Interviewer: A histidine sits on a strand in the middle of this site, on a MaoC dehydratase-like protein from Actinomycetes.

The target sequence: MTPRIPQEFDDIPFAALVPGSVHTGRYPVTTELVAAYDRLTGSGPARADGVAPSSVFSTFDPVYRAMGGRMEQGSVHVGQRILPFADARVGDVLDVTVTVAEAAYVRDRPTVVLEVDYRRGDELVARTRSTILWGFSS

The starting minibinder: MEYSEQLKEILRKVLETGEDADLGMTIPIEKEDGIETFEFHLRLRFTEDGDIVLYQFISINEDGDPYDLQAHSVFTKKQVKELLEFLEEE

Backbone model:
Amino acid sequence: MTPRIPQEFDDIPFAALVPGSVHTGRYPVTTELVAAYDRLTGSGPARADGVAPSSVFSTFDPVYRAMGGRMEQGSVHVGQRILPFADARVGDVLDVTVTVAEAAYVRDRPTVVLEVDYRRGDELVARTRSTILWGFSS
Amino acid sequence: MEYSEQLKEILRKVLETGEDADLGMTIPIEKEDGIETFEFHLRLRFTEDGDIVLYQFISINEDGDPYDLQAHSVFTKKQVKELLEFLEEE
């Protein structure tokens, strides 16, 4: 039995990705989010009360919300970088900017790089860079 | 690219063994004041028809199911070989 991806988001076909395009959204840092990622992530230095672990930026949920969709079925996530610059804290509502940094055929395969900035006002809190073979098995 | 190397290893494993496989990774996040980590999991499952499902997710919940599923993809065995070849050419 093939597990099903939650139906909240529709697939974005590779043809709909425009290199350089920008999508925006919000990412609330809640007590529940921090507690979940504390239980699920690895170790790290002790954090002050209310500070989120940097692993909260590993999820695609805010990326999919900003883009209005999810990676096409058959996609493969092949690379991930997380660059924290400042602490995220419970009560923050971060502004999410998703840039389609690359969307091109690499050796005949649709390949996408998404660069995501998480900002609190003017402050860049974190940046991620995800490399995806988009619709590889489709 | 350590993540990509782990992906290649589990793909090689399922092609060689013909058996389901799981791989949990702890990936460092370098900060000014130290190193944090995040967990990332790969799960490969053969279907009755011999296809291979790859799940990519953050963690395993209390029931042993994927938590925070990022993607899942169904591949034929041929497509797994093609994926491995593509990744190895980097």

What meets that histidine?

Designer: The binder's Tyr3, Phe40 and Gln56 surround it, the target's His77. Every structure and every binding change here is computed, not measured.

Interviewer: Does S59T+V74N gain or lose affinity relative to the starting design?

Designer: Neither, by prediction, so the start remains the running best. On the binder's third strand, Thr59 keeps serine's contact with target Leu40 and adds a hydrogen bond to the backbone of target Ala36. Binder position 74 holds target Ser137 through its backbone, which asparagine can do too.

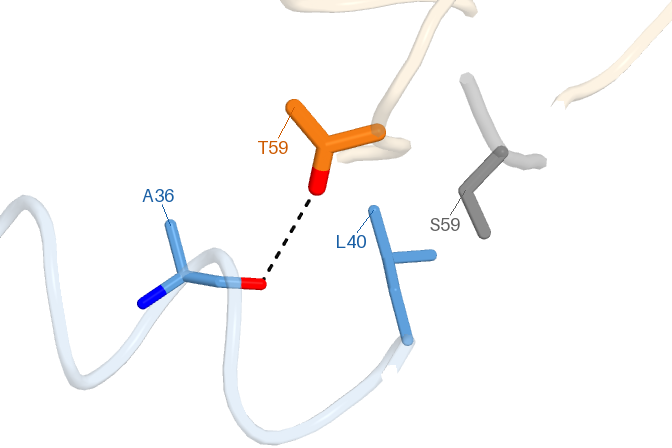
S59T near target Ala36 and Leu40, with the old side chain gray, the new one orange and target residues blue. The close-ups each come from a single predicted structure, whose polar contacts are dashed; a bond that most other predictions lack is treated as absent in the text.

Interviewer: I'm tempted to drop I27F+Q70D+V74F. Would I miss a better binder?

Designer: No, predicted binding declines. On the binder's fifth strand, Gln70 lies against target Thr59 and Phe60 and hydrogen-bonds to Phe60 and Tyr64; the shorter aspartate hardly reaches them. Phe27 finds target Ser58 and Gln80, and Phe74 keeps the backbone bond, but the binder shifts.

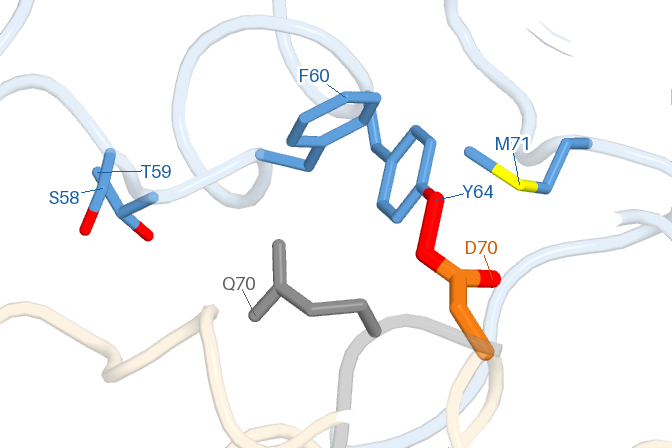
Q70D near target Thr59, Phe60 and Tyr64.

Interviewer: Does E30M+Q79L+F86D lose affinity?

Designer: Yes, in the prediction. On the binder's second helix, Phe86 covers target Val106, Arg107, Arg109 and Leu133. Aspartate pairs with both arginines, but perhaps cannot replace that nonpolar cover. Leu79 also loses glutamine's hydrogen bond to target Ser137, while position 30 stays marginal.

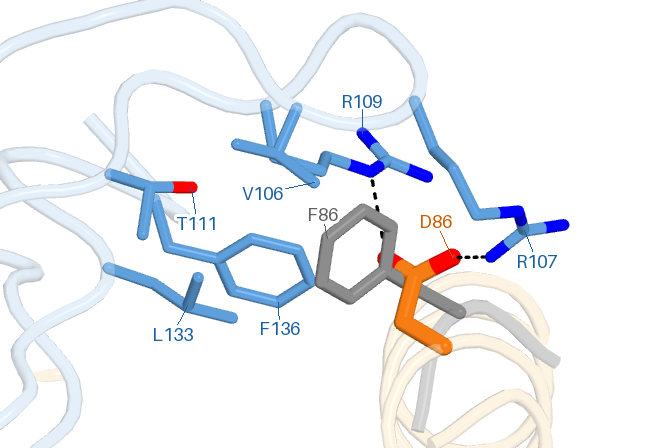
F86D near target Val106, Arg107, Arg109 and Leu133.

Interviewer: Would I29R+F38N+E89Y hurt binding?

Designer: No real effect is expected. Like isoleucine, Arg29 on the binder's first strand rests on target Ile82 and Pro84, and it adds a hydrogen bond to Ser54. Asn38 gives up the ring's contacts with target Ser55, Ser58 and Ile82, and Tyr89 swaps a salt bridge to target Arg107 for packing. Gains and losses may cancel.

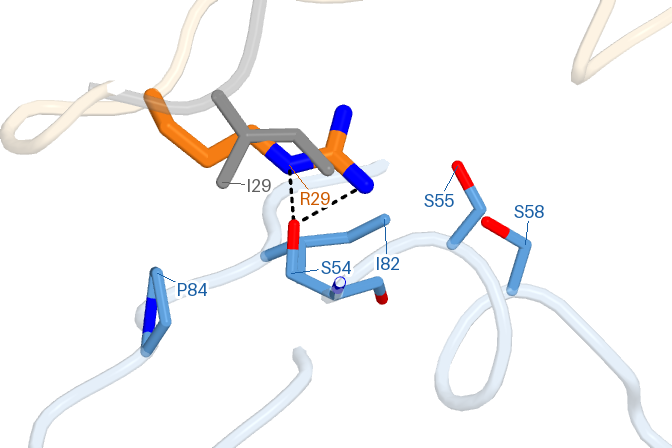
I29R near target Ser54, Ile82 and Pro84.

Interviewer: Comment on whether A71L+E90Y favours binding.

Designer: It is predicted to make little difference. The binder's Ala71 touches only the target's Met71; leucine also reaches Ser75, Val76 and His77, without evident benefit. The binder's last residue only grazes target Arg107 either way.

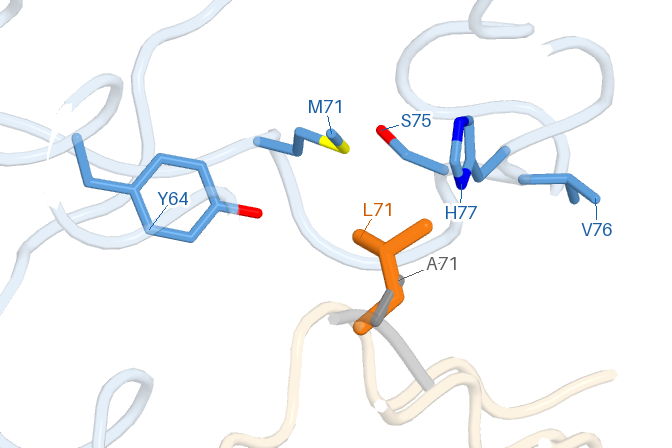
A71L near target Met71, Ser75, Val76 and His77.

Interviewer: Is Y67L+D68E+V74N a gain or a loss?

Designer: Neither, as modelled. Binder position 67 moves from target Leu40 to Tyr37. In the adjoining loop, Glu68 keeps aspartate's hydrogen bond to target Thr59 but trades Tyr37 for Phe60. Asn74 again preserves the backbone bond.

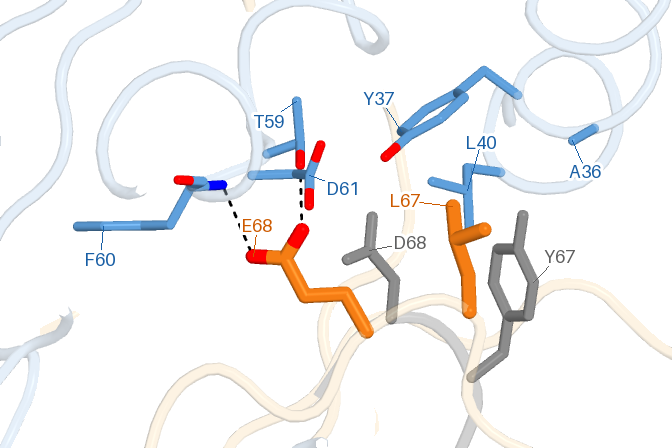
D68E and Y67L near target Tyr37, Leu40, Thr59 and Phe60.

Interviewer: Would dropping H72Y+Q79R cost me a better binder?

Designer: No, it is expected to bind less well. The binder's Arg79 exchanges target Ser137 for Phe136 and comes close to Arg109, where like charges may repel. Tyr72, like histidine, only brushes the target.

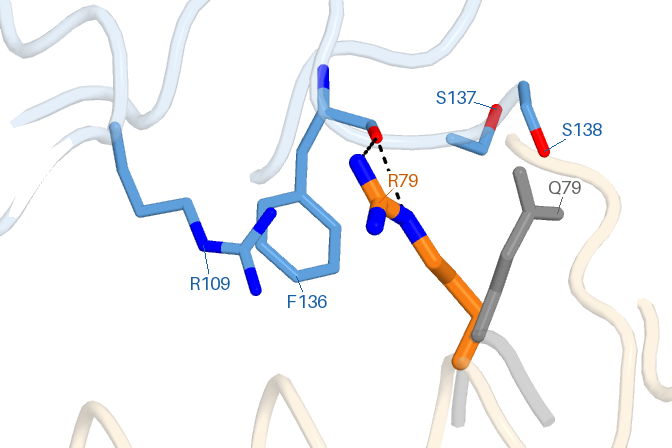
Q79R near target Arg109, Phe136 and Ser137.

Interviewer: Does I27F+L44I+V74F lose affinity?

Designer: No, it gains predicted affinity and becomes the running best. The replaced side chains don't explain why: binder positions 27 and 44 make no lasting target contact, and 74 keeps its backbone bond. Elsewhere, the binder's Phe38 gains target Gln80 and its Leu54 gains Val76, so the effect may be indirect. Two of these replacements fared worse alongside Q70D, which casts suspicion on that aspartate.

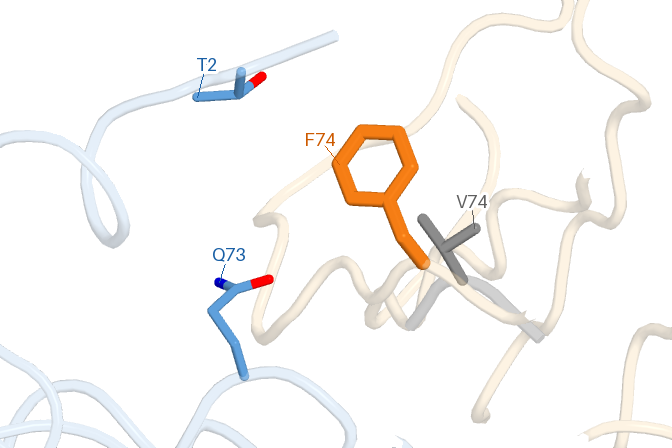
V74F near target Thr2 and Gln73.

Interviewer: Would Q56R+S73T hurt?

Designer: Yes, it's predicted to. The binder's Gln56, on its third strand, hydrogen-bonds to the backbones of target Ser75 and His77; arginine engages only His77. Thr73 keeps serine's bond to target Ser75 but loses the one to Gly74. Both seem to fit this exposed backbone less well.

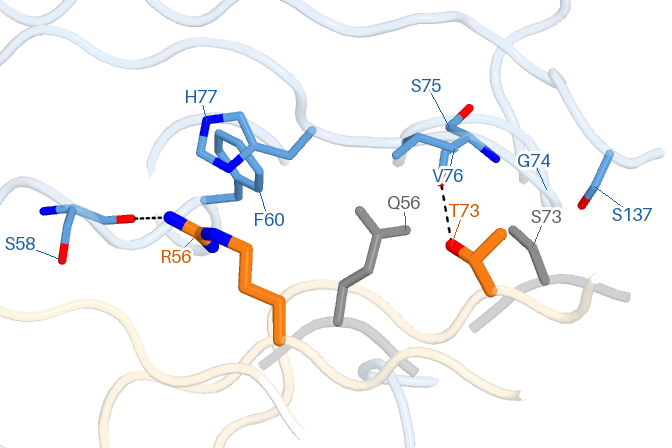
S73T and Q56R near target Gly74, Ser75 and His77.

Interviewer: Does F40P+Q70D favour or disfavour binding?

Designer: It strongly disfavours predicted binding. Proline removes the ring that rests on target His77 and probably distorts the binder's second strand. Asp70 holds target Tyr64 but lets go of Thr59 and Phe60, and the binder shifts again.

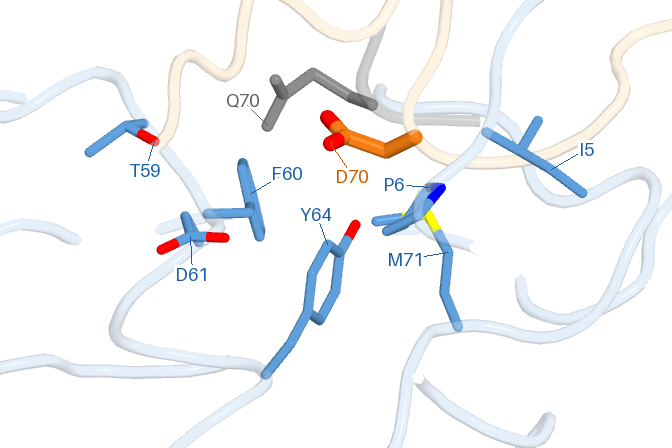
Q70D near target Thr59, Phe60 and Tyr64.

Interviewer: Which way does D33E+F74Y move affinity?

Designer: Neither way, by prediction. The binder's longer Glu33 reaches from its loop to target Pro45, but also nears the like-charged Asp87. Tyr74 keeps the backbone bond to target Ser137, as every side chain tried there does.

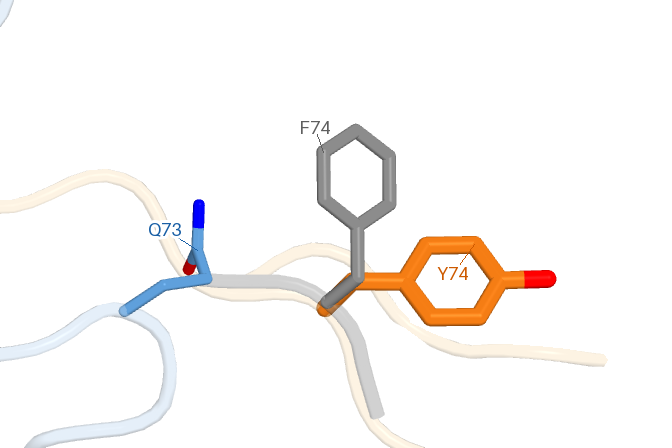
F74Y near target Gln73.

Interviewer: I'm tempted to drop F40K+A71M. Would I miss anything?

Designer: Yes, keep it; it is predicted to bind better and becomes the running best. The binder's Lys40 hydrogen-bonds to target His77 where phenylalanine only packed. Its flexible Met71 spreads over the target's Arg70, Met71 and Gln73, well beyond alanine's reach. Either replacement could account for the gain.

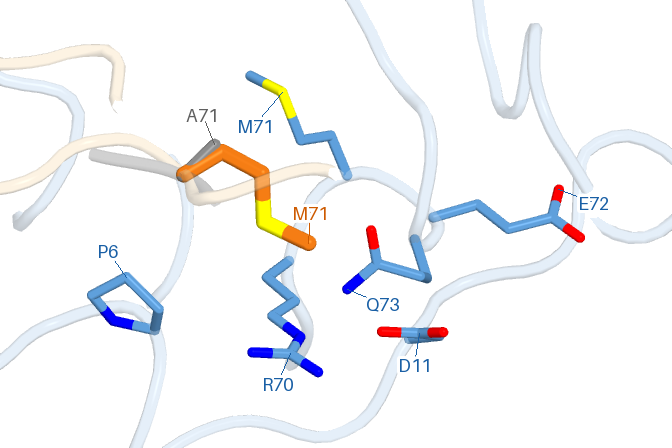
A71M near target Arg70, Met71 and Gln73.

Interviewer: Does I29D+E89Q lose affinity?

Designer: Yes, the modelled loss is large. Asp29 abandons target Ser54, Ile82 and Pro84, and the binder's nearby Lys31 loses its salt bridge to target Asp87. Gln89 keeps only a hydrogen bond to target Arg107. Arginine was tolerated at 29, so the patch may need a side chain with enough carbon to cover it.

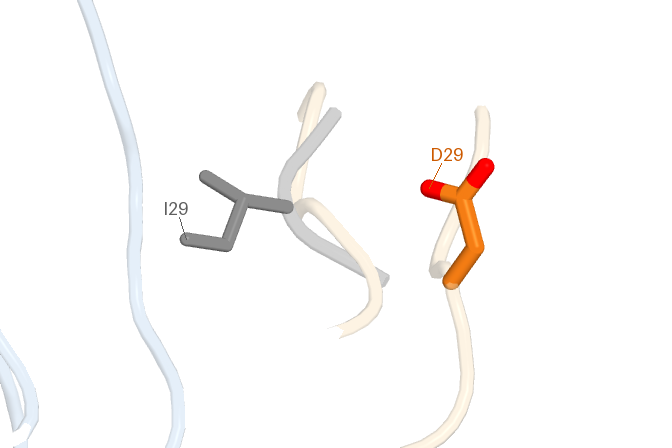
I29D, with the old binder laid onto the new pose and no target residue close enough to draw.

Interviewer: Would L7A+L54Q+E82N hurt?

Designer: Yes, badly, the prediction says. Ala7, on the binder's first helix, loses a faint contact with target Val76 and Val78, and polar Gln54 withdraws from Val76. Asn82 still touches target Phe136 but has no charge to pair with Arg109. Losing the leucines may also loosen the binder's core.

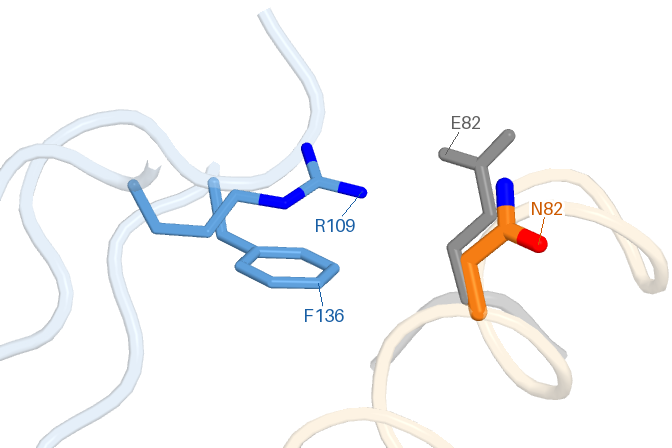
E82N near target Arg109 and Phe136.

Interviewer: Comment on Y3F+F38W.

Designer: It disfavours binding in the model. Without the hydroxyl, the binder's Phe3 cannot hydrogen-bond to the backbone of target His77, though it packs more widely. Trp38 meets the same target residues as phenylalanine, so its bulk brings no new partner.

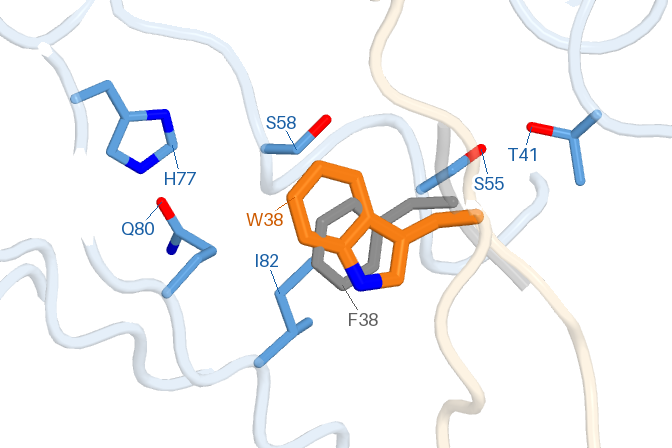
F38W near target Ser55, Ser58, Gln80 and Ile82.

Interviewer: Does D33F+M71R gain or lose affinity?

Designer: Neither is predicted. The binder's Arg71 keeps methionine's packing and forms a salt bridge with target Asp11, perhaps offset by the positive Arg70 close by on the target. Phe33 loses only a glancing contact with target Pro45.

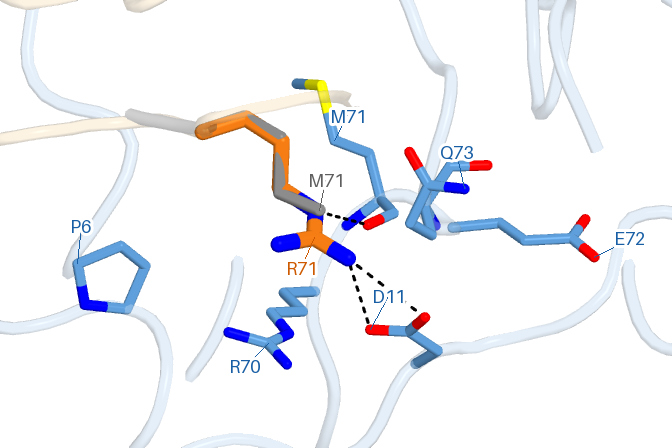
M71R near target Asp11, Arg70, Met71 and Gln73.

Interviewer: Can I drop H72S+Q79L+L87W without missing a better binder?

Designer: You can; predicted binding falls sharply. Ser72 loses the binder's backbone bond to target Gln73, and Leu79 touches target Ser137 without glutamine's hydrogen bond. Trp87 reaches target Val78 more firmly than leucine, yet the binder's distant Lys31 and Glu36 lose their polar links, suggesting a wider disturbance.

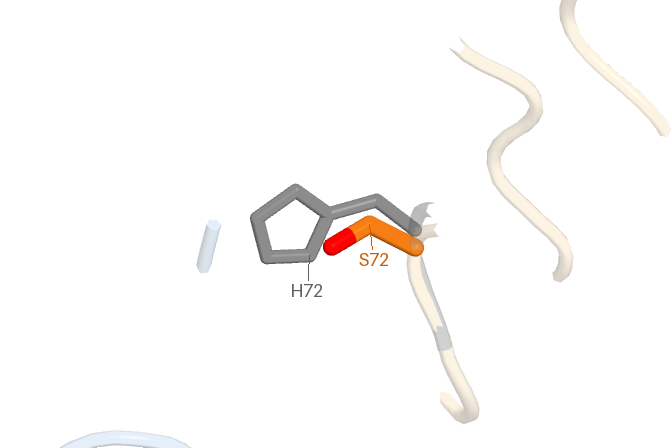
H72S, with no target residue close enough to draw.

Interviewer: Does E36R+K40M+L69Y lose affinity?

Designer: Yes, a great deal, as computed. Glu36, on the binder's second strand, hydrogen-bonds to both the side chain and backbone of target Ser54. Arginine loses both bonds and faces the target's positive Arg47. Met40 packs on target His77 without lysine's hydrogen bond, while Tyr69 rests on target Pro6 as leucine does.

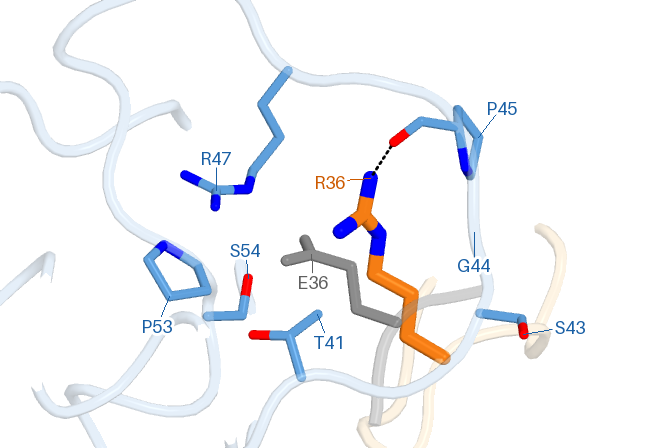
E36R near target Arg47 and Ser54.

Interviewer: Would H72L+S73T+E82D hurt?

Designer: Yes, it's expected to hurt greatly. The binder's Asp82 keeps glutamate's charge but seems too short to hold target Arg109 and Phe136. Leu72 trades the backbone bond to target Gln73 for contact with Ile5, and Thr73 again loses the bond to target Gly74.

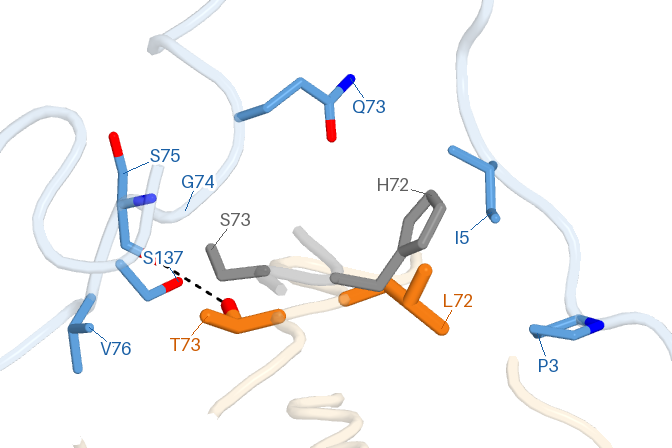
S73T and H72L near target Ile5, Gln73, Gly74 and Ser75.

Interviewer: Which design comes out best overall?

Designer: The one carrying I27F+L44I+V74F and F40K+A71M. It is predicted to bind far better than the start, with a confidently modelled interface.

Its sequence: MEYSEQLKEILRKVLETGEDADLGMTFPIEKEDGIETFEKHLRIRFTEDGDIVLYQFISINEDGDPYDLQMHSFFTKKQVKELLEFLEEE

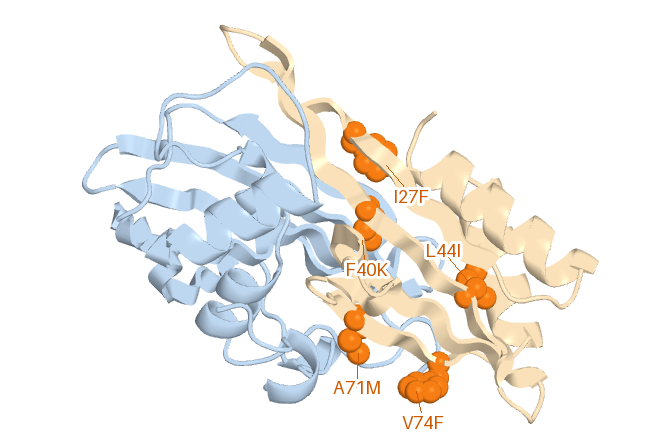
The final complex, with the target pale blue, the binder pale orange and side chains that differ from the start as orange spheres.

Interviewer: What does this target want from a binder?

Designer: Since the replacements come in groups, each preference is an inference. Around the target's Gly74 to His77, the predictions favor hydrogen-bonding side chains of the right reach: binder Tyr3, Lys40, Gln56 and Ser73. Nearby, they favor Gln70 against target Phe60 and a long residue such as methionine at binder position 71.

On one flank, they favor carbon-rich cover from binder position 29 over target Ile82 and Pro84, with Glu36 holding target Ser54. On the other, they favor the binder's Phe86 over target Val106 and Leu133, Glu82 paired with target Arg109, and Gln79 bonded to target Ser137. Binder positions 33 and 74 look tolerant.

The things to avoid are aspartate at binder positions 29, 70 and 86, a shortened side chain at 82, proline in the second strand, and arginine at 36 or 79, where it faces the target's own arginines.